Design review of a nanobody against a Shinella response regulator

The target is a response regulator from Shinella, and the sequence used here may cover just one of its domains. The site is a patch of helices and adjoining loops where hydrophobic and charged side chains lie close together.

Target sequence: MRKVLVVEDEVLIRLTLVDALHEAGFDVLDTGSAEHAIEIINAQTIHLLFTDIQLPGKLTGLDLAHRVFERFPDAGIIVASGRIQPMSTDLPPAAKFFSKPFGFDEIIACFKGMNRP

Starting nanobody (VHH) sequence: QVQLQESGGGLVQAGGSLRLSCAASGTTVSDVTMGWYRQAPGKEREFVATIRILGFTKYADSVKGRFTISRDNAKNTVYLQMNSLKPEDTAVYYCAVSEKGGGISGGEYDYWGQGTQVTVSS

Here is the predicted structure of the unmutated complex.
Amino acid sequence: MRKVLVVEDEVLIRLTLVDALHEAGFDVLDTGSAEHAIEIINAQTIHLLFTDIQLPGKLTGLDLAHRVFERFPDAGIIVASGRIQPMSTDLPPAAKFFSKPFGFDEIIACFKGMNRP
Amino acid sequence: QVQLQESGGGLVQAGGSLRLSCAASGTTVSDVTMGWYRQAPGKEREFVATIRILGFTKYADSVKGRFTISRDNAKNTVYLQMNSLKPEDTAVYYCAVSEKGGGISGGEYDYWGQGTQVTVSS
């Protein structure tokens, strides 16, 4: 069972996505900040990351995405934003970008296509 | 308030090296995204390099392998080491800061320095 870290400061979006990913068969961890997310990845392995770019604190979801890629090069990464539109070269290799609003089914389908043997 | 002062520019022959410095005040360089941009006469300002809070660096394709961005937290300074310089590198080089959410090609930088001239003779 692949472990997904969901990083999103909007509680309704975060909890709804967590529930959808649980239903899809993922093991899910969640938090509202990049700083807490870094504590989580220092303590355990994750296989997939979903992160919003704009998060509370000093770090953004882009900073988090690059740290996850550095620590877990095979991890699948989705970056989402409603305000900031990164170029593909601003993201870790093979990371995917979704503009808000997005469908949770799209996120799930994207994750199912990542890390395939 | 954030202030950025570039230095280290000058005239150099093709193939030479320069190190640009960007001294920051009003912010801590390890707490922000820092970047270098350049503007040649008659051209738009273009991205050169960035270093993010956690140390991730990105370079324009035209400078990869020749330029290195780094920072010295004790001196609150960001550097651009420029090696194997070409006449095409001639430009005014600007240091920039993004405090949150920016510092990417599609994002915005909050503060800019005054610029330092680099001239590479053939």

None of these binders has been made or assayed, so every structure and binding effect is a prediction. Residues are numbered sequentially along each chain, without an antibody numbering scheme.

In the starting model, the binder's CDR1 pairs Asp31 with target Lys58. CDR2 lies along the target from Lys58 to Arg67 and also reaches Thr89 and Asp90, while CDR3 meets target Leu55, Gly57, Leu62, Pro86, Met87 and Asp90. Each design is compared with the baseline, the best design up to that point, and a mutation is carried forward only if it improves on that baseline.

1. Arg52→Pro, in CDR2, leaves predicted binding about unchanged, and the starting design remains the baseline. The arginine hydrogen-bonds to target Thr60, rests against Leu62 and forms a salt bridge with Asp63. The proline variant cannot be placed reliably on the target, and the contacts do not explain why giving up so much costs so little.

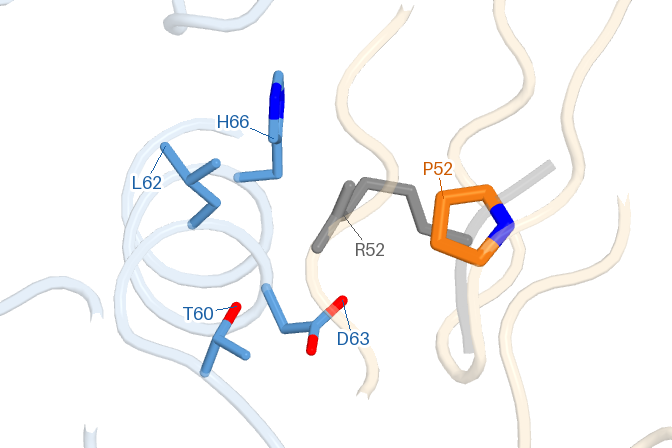
Close-up of Arg52→Pro, with the old side chain in gray, the new one in orange and target Thr60, Leu62, Asp63 and His66 in blue. Here and below, any dashes link polar atoms that lie close in one sampled model; some don't hold up in repeat predictions, and the text doesn't count them.

2. Leu54→Trp, also in CDR2, gives a poorer predicted binder. The leucine sits against target Leu59, Asp63 and Arg67, where a loop runs into a helix. Tryptophan may be too bulky for that spot, although its position in the model is too uncertain to show a clash.

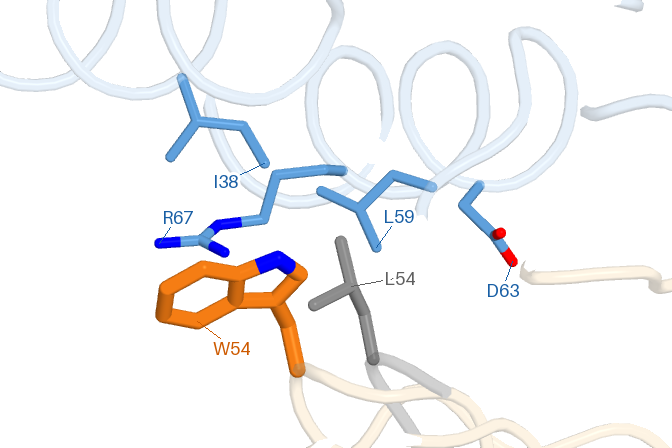
Leu54→Trp beside target Ile38, Leu59, Asp63 and Arg67.

3. Leu54→His makes the design a poorer predicted binder. A flat, polar ring replaces the branched hydrocarbon that touches target Leu59, Asp63 and Arg67. Histidine could in principle hydrogen-bond to the aspartate, but no dependable binding geometry emerges to support that idea.

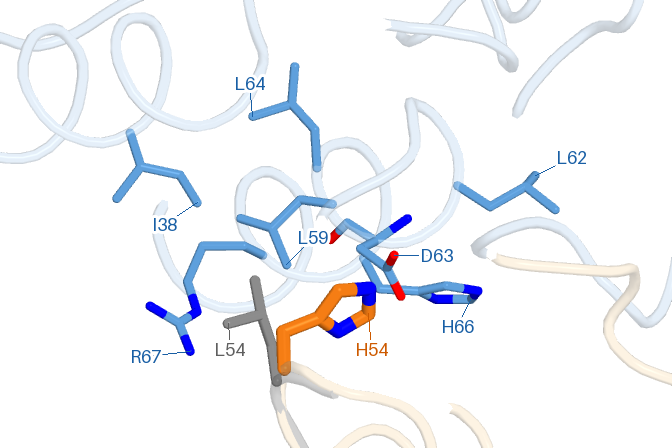
Leu54→His laid onto the earlier design's pose, with target residues including Leu59, Asp63, His66 and Arg67.

4. Ile104→Ala, in CDR3, yields a poorer predicted binder. The isoleucine lies against target Leu62, Pro86 and Asp90, bridging two stretches of the target chain. The variant's contacts are unresolved, but a lone methyl group probably covers too little of this partly hydrophobic surface.

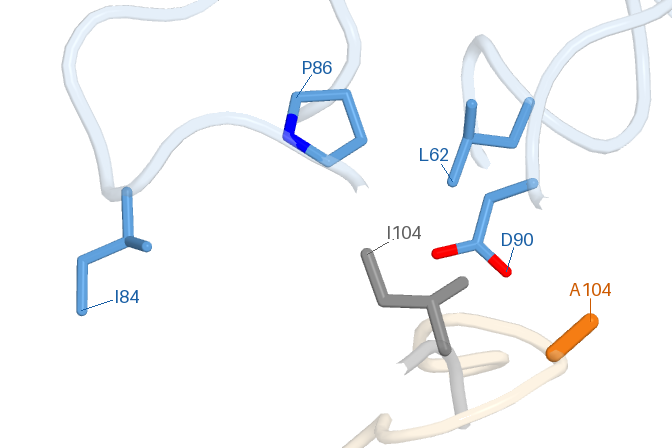
Ile104→Ala with target Leu62, Ile84, Pro86 and Asp90.

5. With Leu54→Ala, the nanobody is a poorer predicted binder. The mutation removes most of the side chain that meets target Leu59, Asp63 and Arg67, and the modelled complex becomes uncertain. Since shrinking the residue hurts as well as enlarging it, excess bulk cannot be the only concern here.

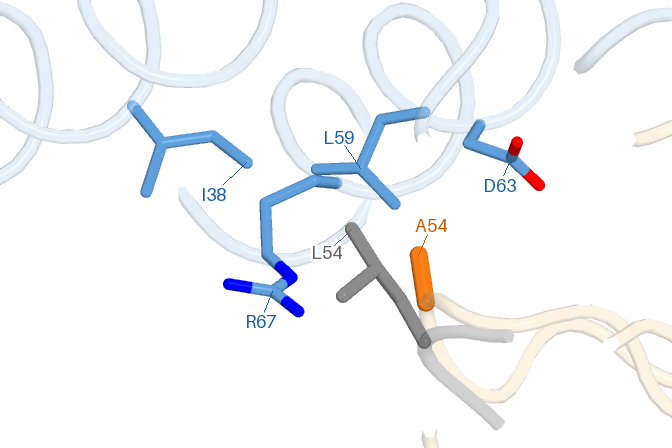
Leu54→Ala near target Ile38, Leu59, Asp63 and Arg67.

6. Lys100→Leu, in CDR3, produces a poorer predicted binder. The lysine hydrogen-bonds to the backbone of target Leu55 and Gly57. A leucine side chain has no donor to offer those loop carbonyls, which may account for the loss, though the variant has no trustworthy placement to confirm it.

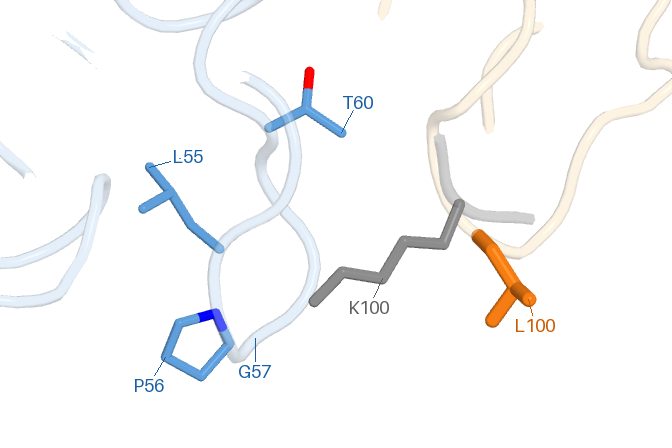
Lys100→Leu with target Leu55, Pro56, Gly57 and Thr60.

7. Leu54→Met results in a poorer predicted binder. Methionine is hydrophobic and close to leucine in size, but it is unbranched and more flexible, and the model cannot say whether it still meets target Leu59, Asp63 and Arg67. Taken with tryptophan, histidine and alanine, it suggests that this spot prefers the particular shape of leucine. The starting design is still the baseline.

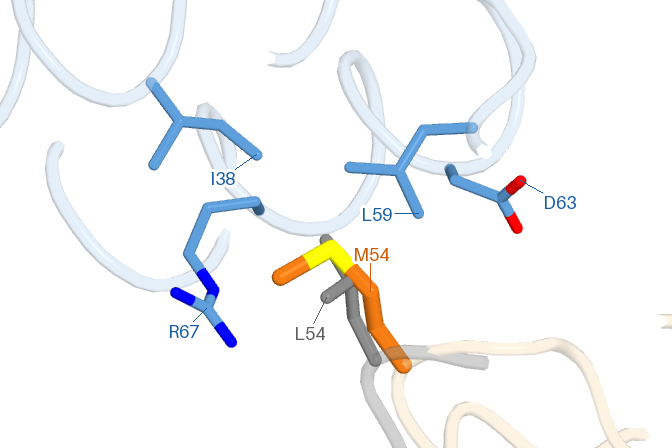
Leu54→Met alongside target Ile38, Leu59, Asp63 and Arg67.

8. Gly102→Ile, in CDR3, gives a far better predicted binder and becomes the baseline. The glycine has no consistent contact with the target, whereas isoleucine settles against target Gln54 and Ile84, which belong to two different loops. Binder Glu108 also gains a contact with Ile84. The likely benefit is that a branched hydrophobic side chain buries previously unused surface, and replacing glycine may stiffen CDR3 as well.

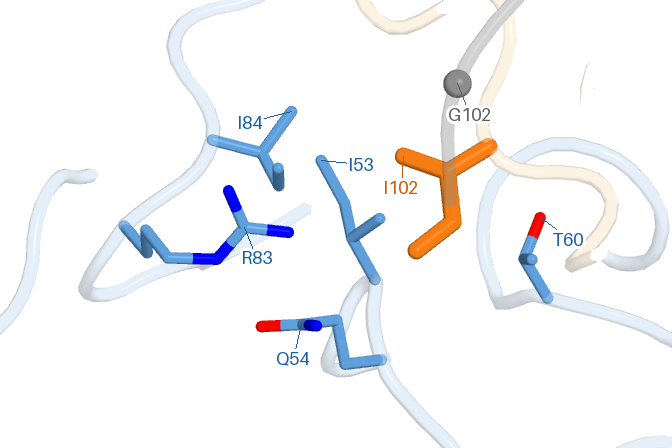
Gly102→Ile among target Ile53, Gln54, Thr60, Arg83 and Ile84.

9. Ser105→Asn, in CDR3, is a poorer predicted binder than the new baseline. There, the serine hydrogen-bonds to target Asp90 through both its backbone and its side chain. Asparagine loses both bonds and leans on target Met87, perhaps because it is too long for the same geometry. Binder Glu108 also loses target Ile84, and a new salt bridge from binder Lys58 to Asp90 does not make up the difference.

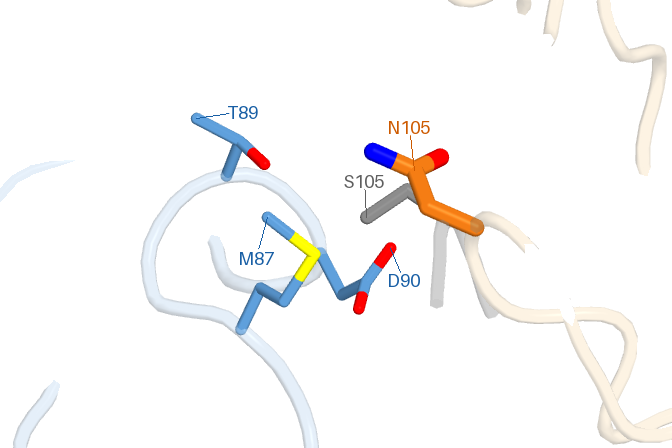
Ser105→Asn with target Met87, Thr89 and Asp90.

10. Gly101→Asn, in CDR3, makes a comparable predicted binder and is not kept. The glycine only grazes target Lys58, Thr60 and Asp63, while asparagine adds a hydrogen bond to the backbone of that lysine. Meanwhile binder Ile102 loses its contact with target Gln54, so the gain and the loss may cancel.

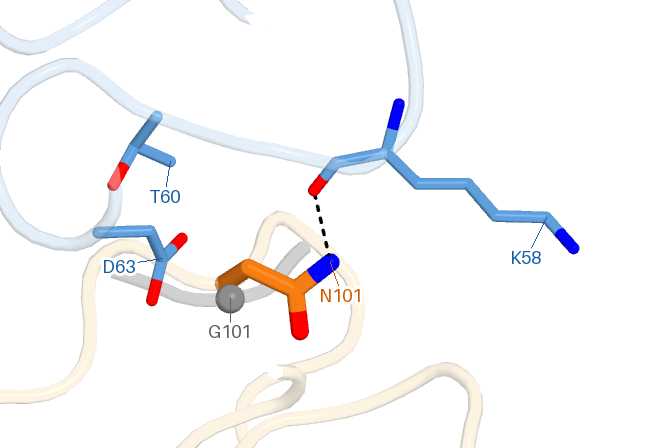
Gly101→Asn near target Lys58, Thr60 and Asp63.

11. Ile53→Asn, in the binder's CDR2, leaves a much poorer predicted binder. The isoleucine nestles against target Lys58 and Leu59, and without it the model finds no convincing arrangement of the complex. A leucine and the hydrocarbon stem of a lysine offer a largely nonpolar surface, which probably gives an amide little in return for shedding its water.

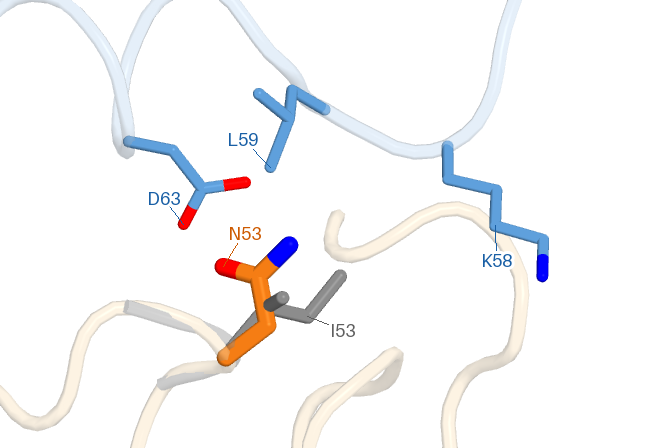
Binder Ile53→Asn beside target Lys58, Leu59 and Asp63.

12. Phe56→Leu, in CDR2, leads to a poorer predicted binder. In the baseline, the ring spans target His66, Arg67 and Glu70 along one face of a helix. Leucine keeps only His66. Hydrophobicity alone seems insufficient here, with the reach and flat face of the ring supplying the extra coverage.

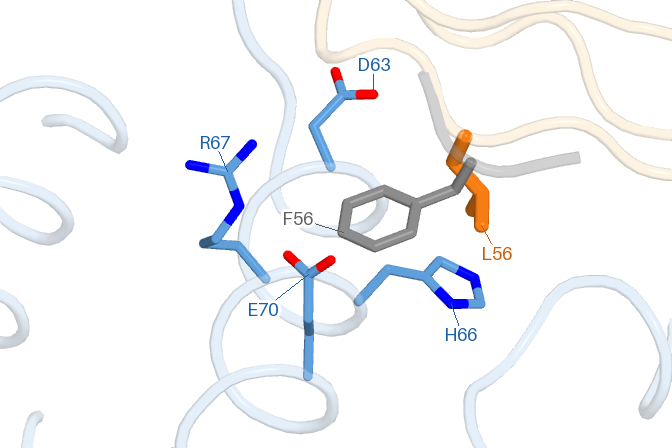
Phe56→Leu with target Asp63, His66, Arg67 and Glu70.

13. Ser98→Ala, in CDR3, makes a better predicted binder and joins Gly102→Ile in the baseline. Neither serine nor alanine is in steady contact with the target. The change appears farther along the loop, where binder Ile102 gains contacts with target Ile53 and Leu62. The effect is presumably indirect, with alanine favoring a loop shape that seats Ile102 against more hydrophobic surface.

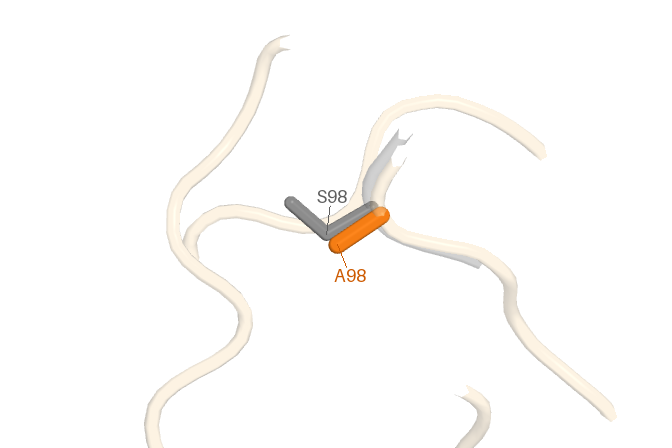
Close-up of Ser98→Ala, with no target residue near enough to be drawn.

14. Arg52→Pro, made on the updated baseline, gives a far poorer predicted binder. Here the arginine forms a salt bridge with target Asp63, and the proline variant again lacks a reliable placement. Proline removes the charge and constrains the backbone, but it does so in design 1 too, where the result is neutral. The contacts do not explain the difference; possibly an improved interface simply has more to lose.

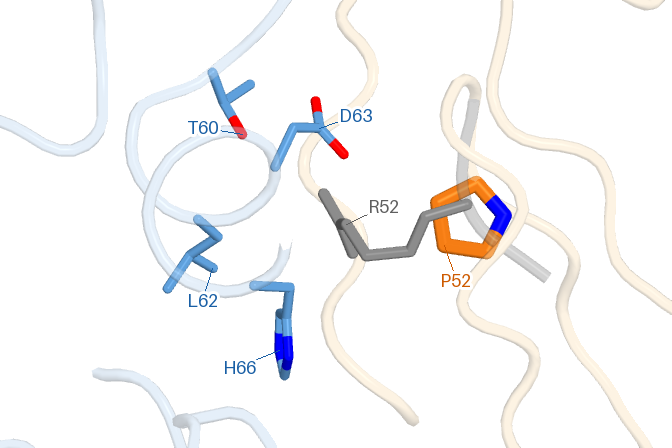
Arg52→Pro beside target Thr60, Leu62, Asp63 and His66.

15. With Ile102→Glu, the design becomes a much poorer predicted binder. The isoleucine touches target Ile53, Leu62 and Ile84, all hydrophobic. Glutamate keeps Ile84 and both touches and hydrogen-bonds to Gln54, but it gives up Ile53 and Leu62. Gains elsewhere, from binder Arg52 to target Thr60 and from binder Ile104 to target Ile84, do not compensate. Like the comparison with glycine, this points to nonpolar burial as the value of position 102.

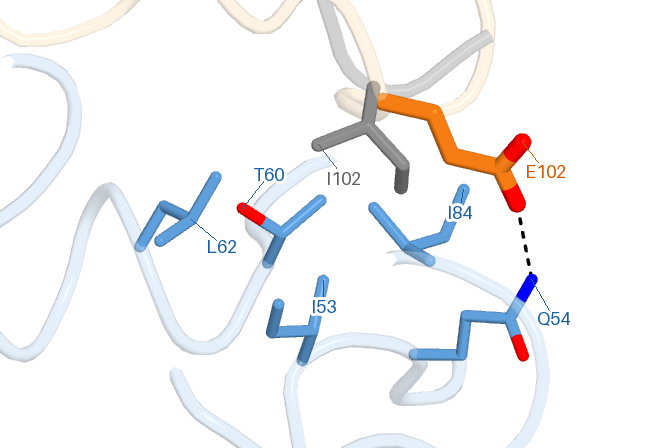
Ile102→Glu among target Ile53, Gln54, Thr60, Leu62 and Ile84.

16. Glu108→Arg, in CDR3, produces a far poorer predicted binder. The glutamate rests on target Ile84, whereas arginine only brushes Arg83 and Ile84. Besides losing that packing, the mutation puts a positive charge near target Arg83, so repulsion is a plausible contributor.

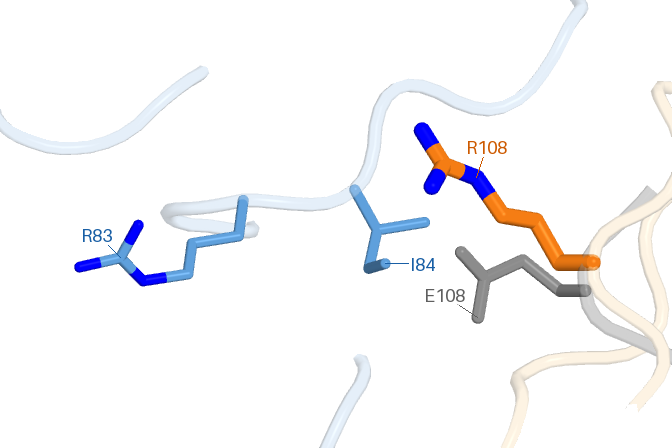
Glu108→Arg with target Arg83 and Ile84.

17. Lys58→Asn, in the binder's CDR2, yields a better predicted binder and is added to the baseline. The lysine lies against target Thr89 and hydrogen-bonds to its backbone. Asparagine gives up the packing, keeps the backbone bond and adds a hydrogen bond to target Asp90. A short amide appears able to serve both neighbors at once, perhaps with less flexibility to lose than lysine.

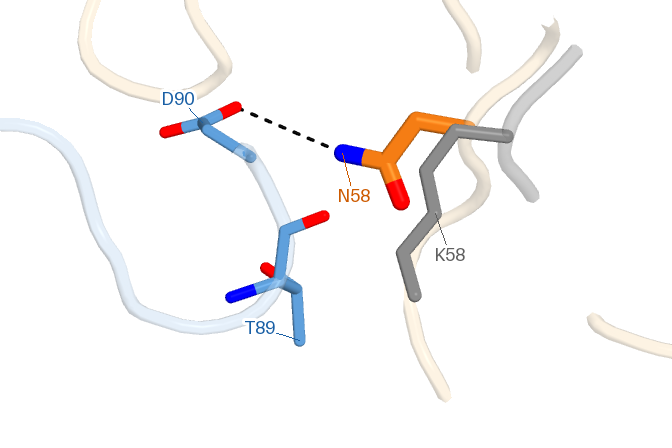
Binder Lys58→Asn beside target Thr89 and Asp90.

18. Ile104→Phe comes out as an about equally good predicted binder, so isoleucine stays. In this baseline the isoleucine contacts only target Asp90. Phenylalanine also reaches Ile84 and Pro86, and binder Arg52 gains packing against target Asp63, yet the added contacts bring no clear benefit. Together with the earlier alanine result, this suggests that the position needs some hydrophobic bulk but is lenient about shape.

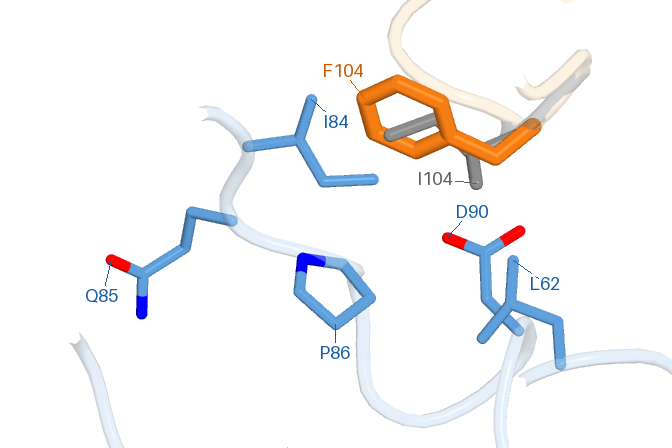
Ile104→Phe with target Leu62, Ile84, Gln85, Pro86 and Asp90.

19. Glu108→Pro makes the nanobody a much poorer predicted binder. The glutamate now forms a salt bridge with target Arg83 as well as lying against Ile84. Proline loses the bridge and scarcely reaches Ile84, and a new contact between binder Ile104 and target Pro86 does not offset this. Proline may also distort the loop, but the simplest reading of both replacements at 108 is that the negative charge, the packing or both matter.

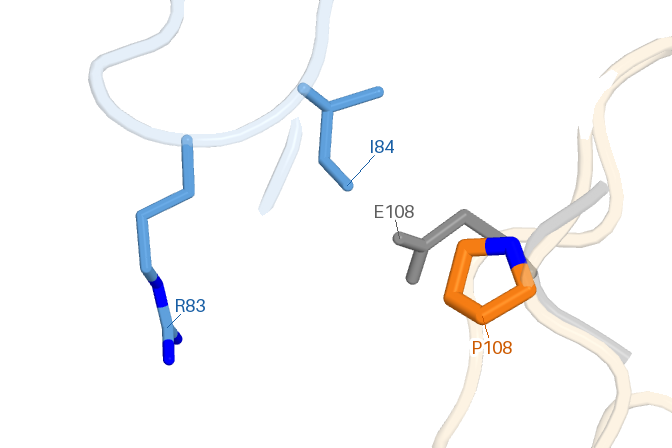
Glu108→Pro near target Arg83 and Ile84.

The best design overall is design 17, which carries Lys58→Asn + Ser98→Ala + Gly102→Ile. It is a far better predicted binder than the starting nanobody, and its interface is modelled with confidence.

Final sequence: QVQLQESGGGLVQAGGSLRLSCAASGTTVSDVTMGWYRQAPGKEREFVATIRILGFTNYADSVKGRFTISRDNAKNTVYLQMNSLKPEDTAVYYCAVAEKGIGISGGEYDYWGQGTQVTVSS

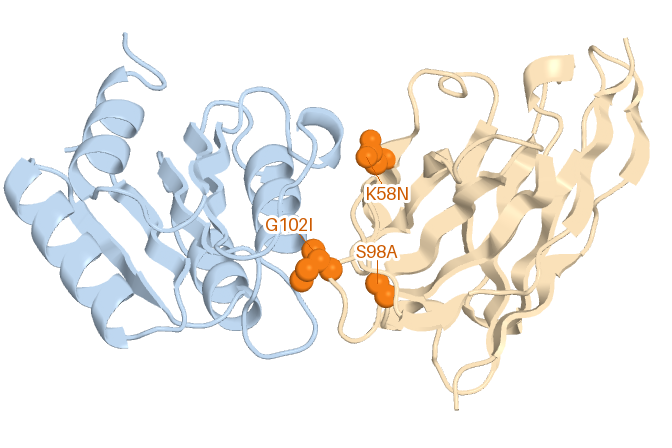
The whole final complex, with the target in pale blue, the binder in pale orange and the side chains that differ from the start as orange spheres.

Against this target, the predictions favor well-fitted hydrophobic side chains flanked by matched polar ones. The largest gain comes from binder Ile102, which in the final model lies among target Ile53, Gln54, Thr60, Leu62 and Ile84, apparently helped by alanine at binder position 98. In CDR2, the preferred residues are a nonpolar Ile53 against target Lys58 and Leu59, leucine specifically at 54, and an aromatic Phe56 across target His66, Arg67 and Glu70. Binder position 104 accepts either isoleucine or phenylalanine.

Among polar residues, the predictions favor binder Arg52 opposite target Asp63, binder Glu108 opposite target Arg83, and the short hydrogen-bonding binder residues Asn58 and Ser105 around target Asp90. Lysine is preferred to leucine at binder position 100 in the starting design, although it has no steady contact in the final one. Binder Asp31 keeps its salt bridge with target Lys58, but no mutation tests its importance.

The changes to avoid, as modelled, are polar or charged residues at binder positions 53 and 102, smaller side chains at 56 and 104, a longer one at 105, a positive charge at 108, and proline at 108 or, in the improved interface, at 52. An added hydrogen bond is unlikely to help predicted binding if it costs existing packing.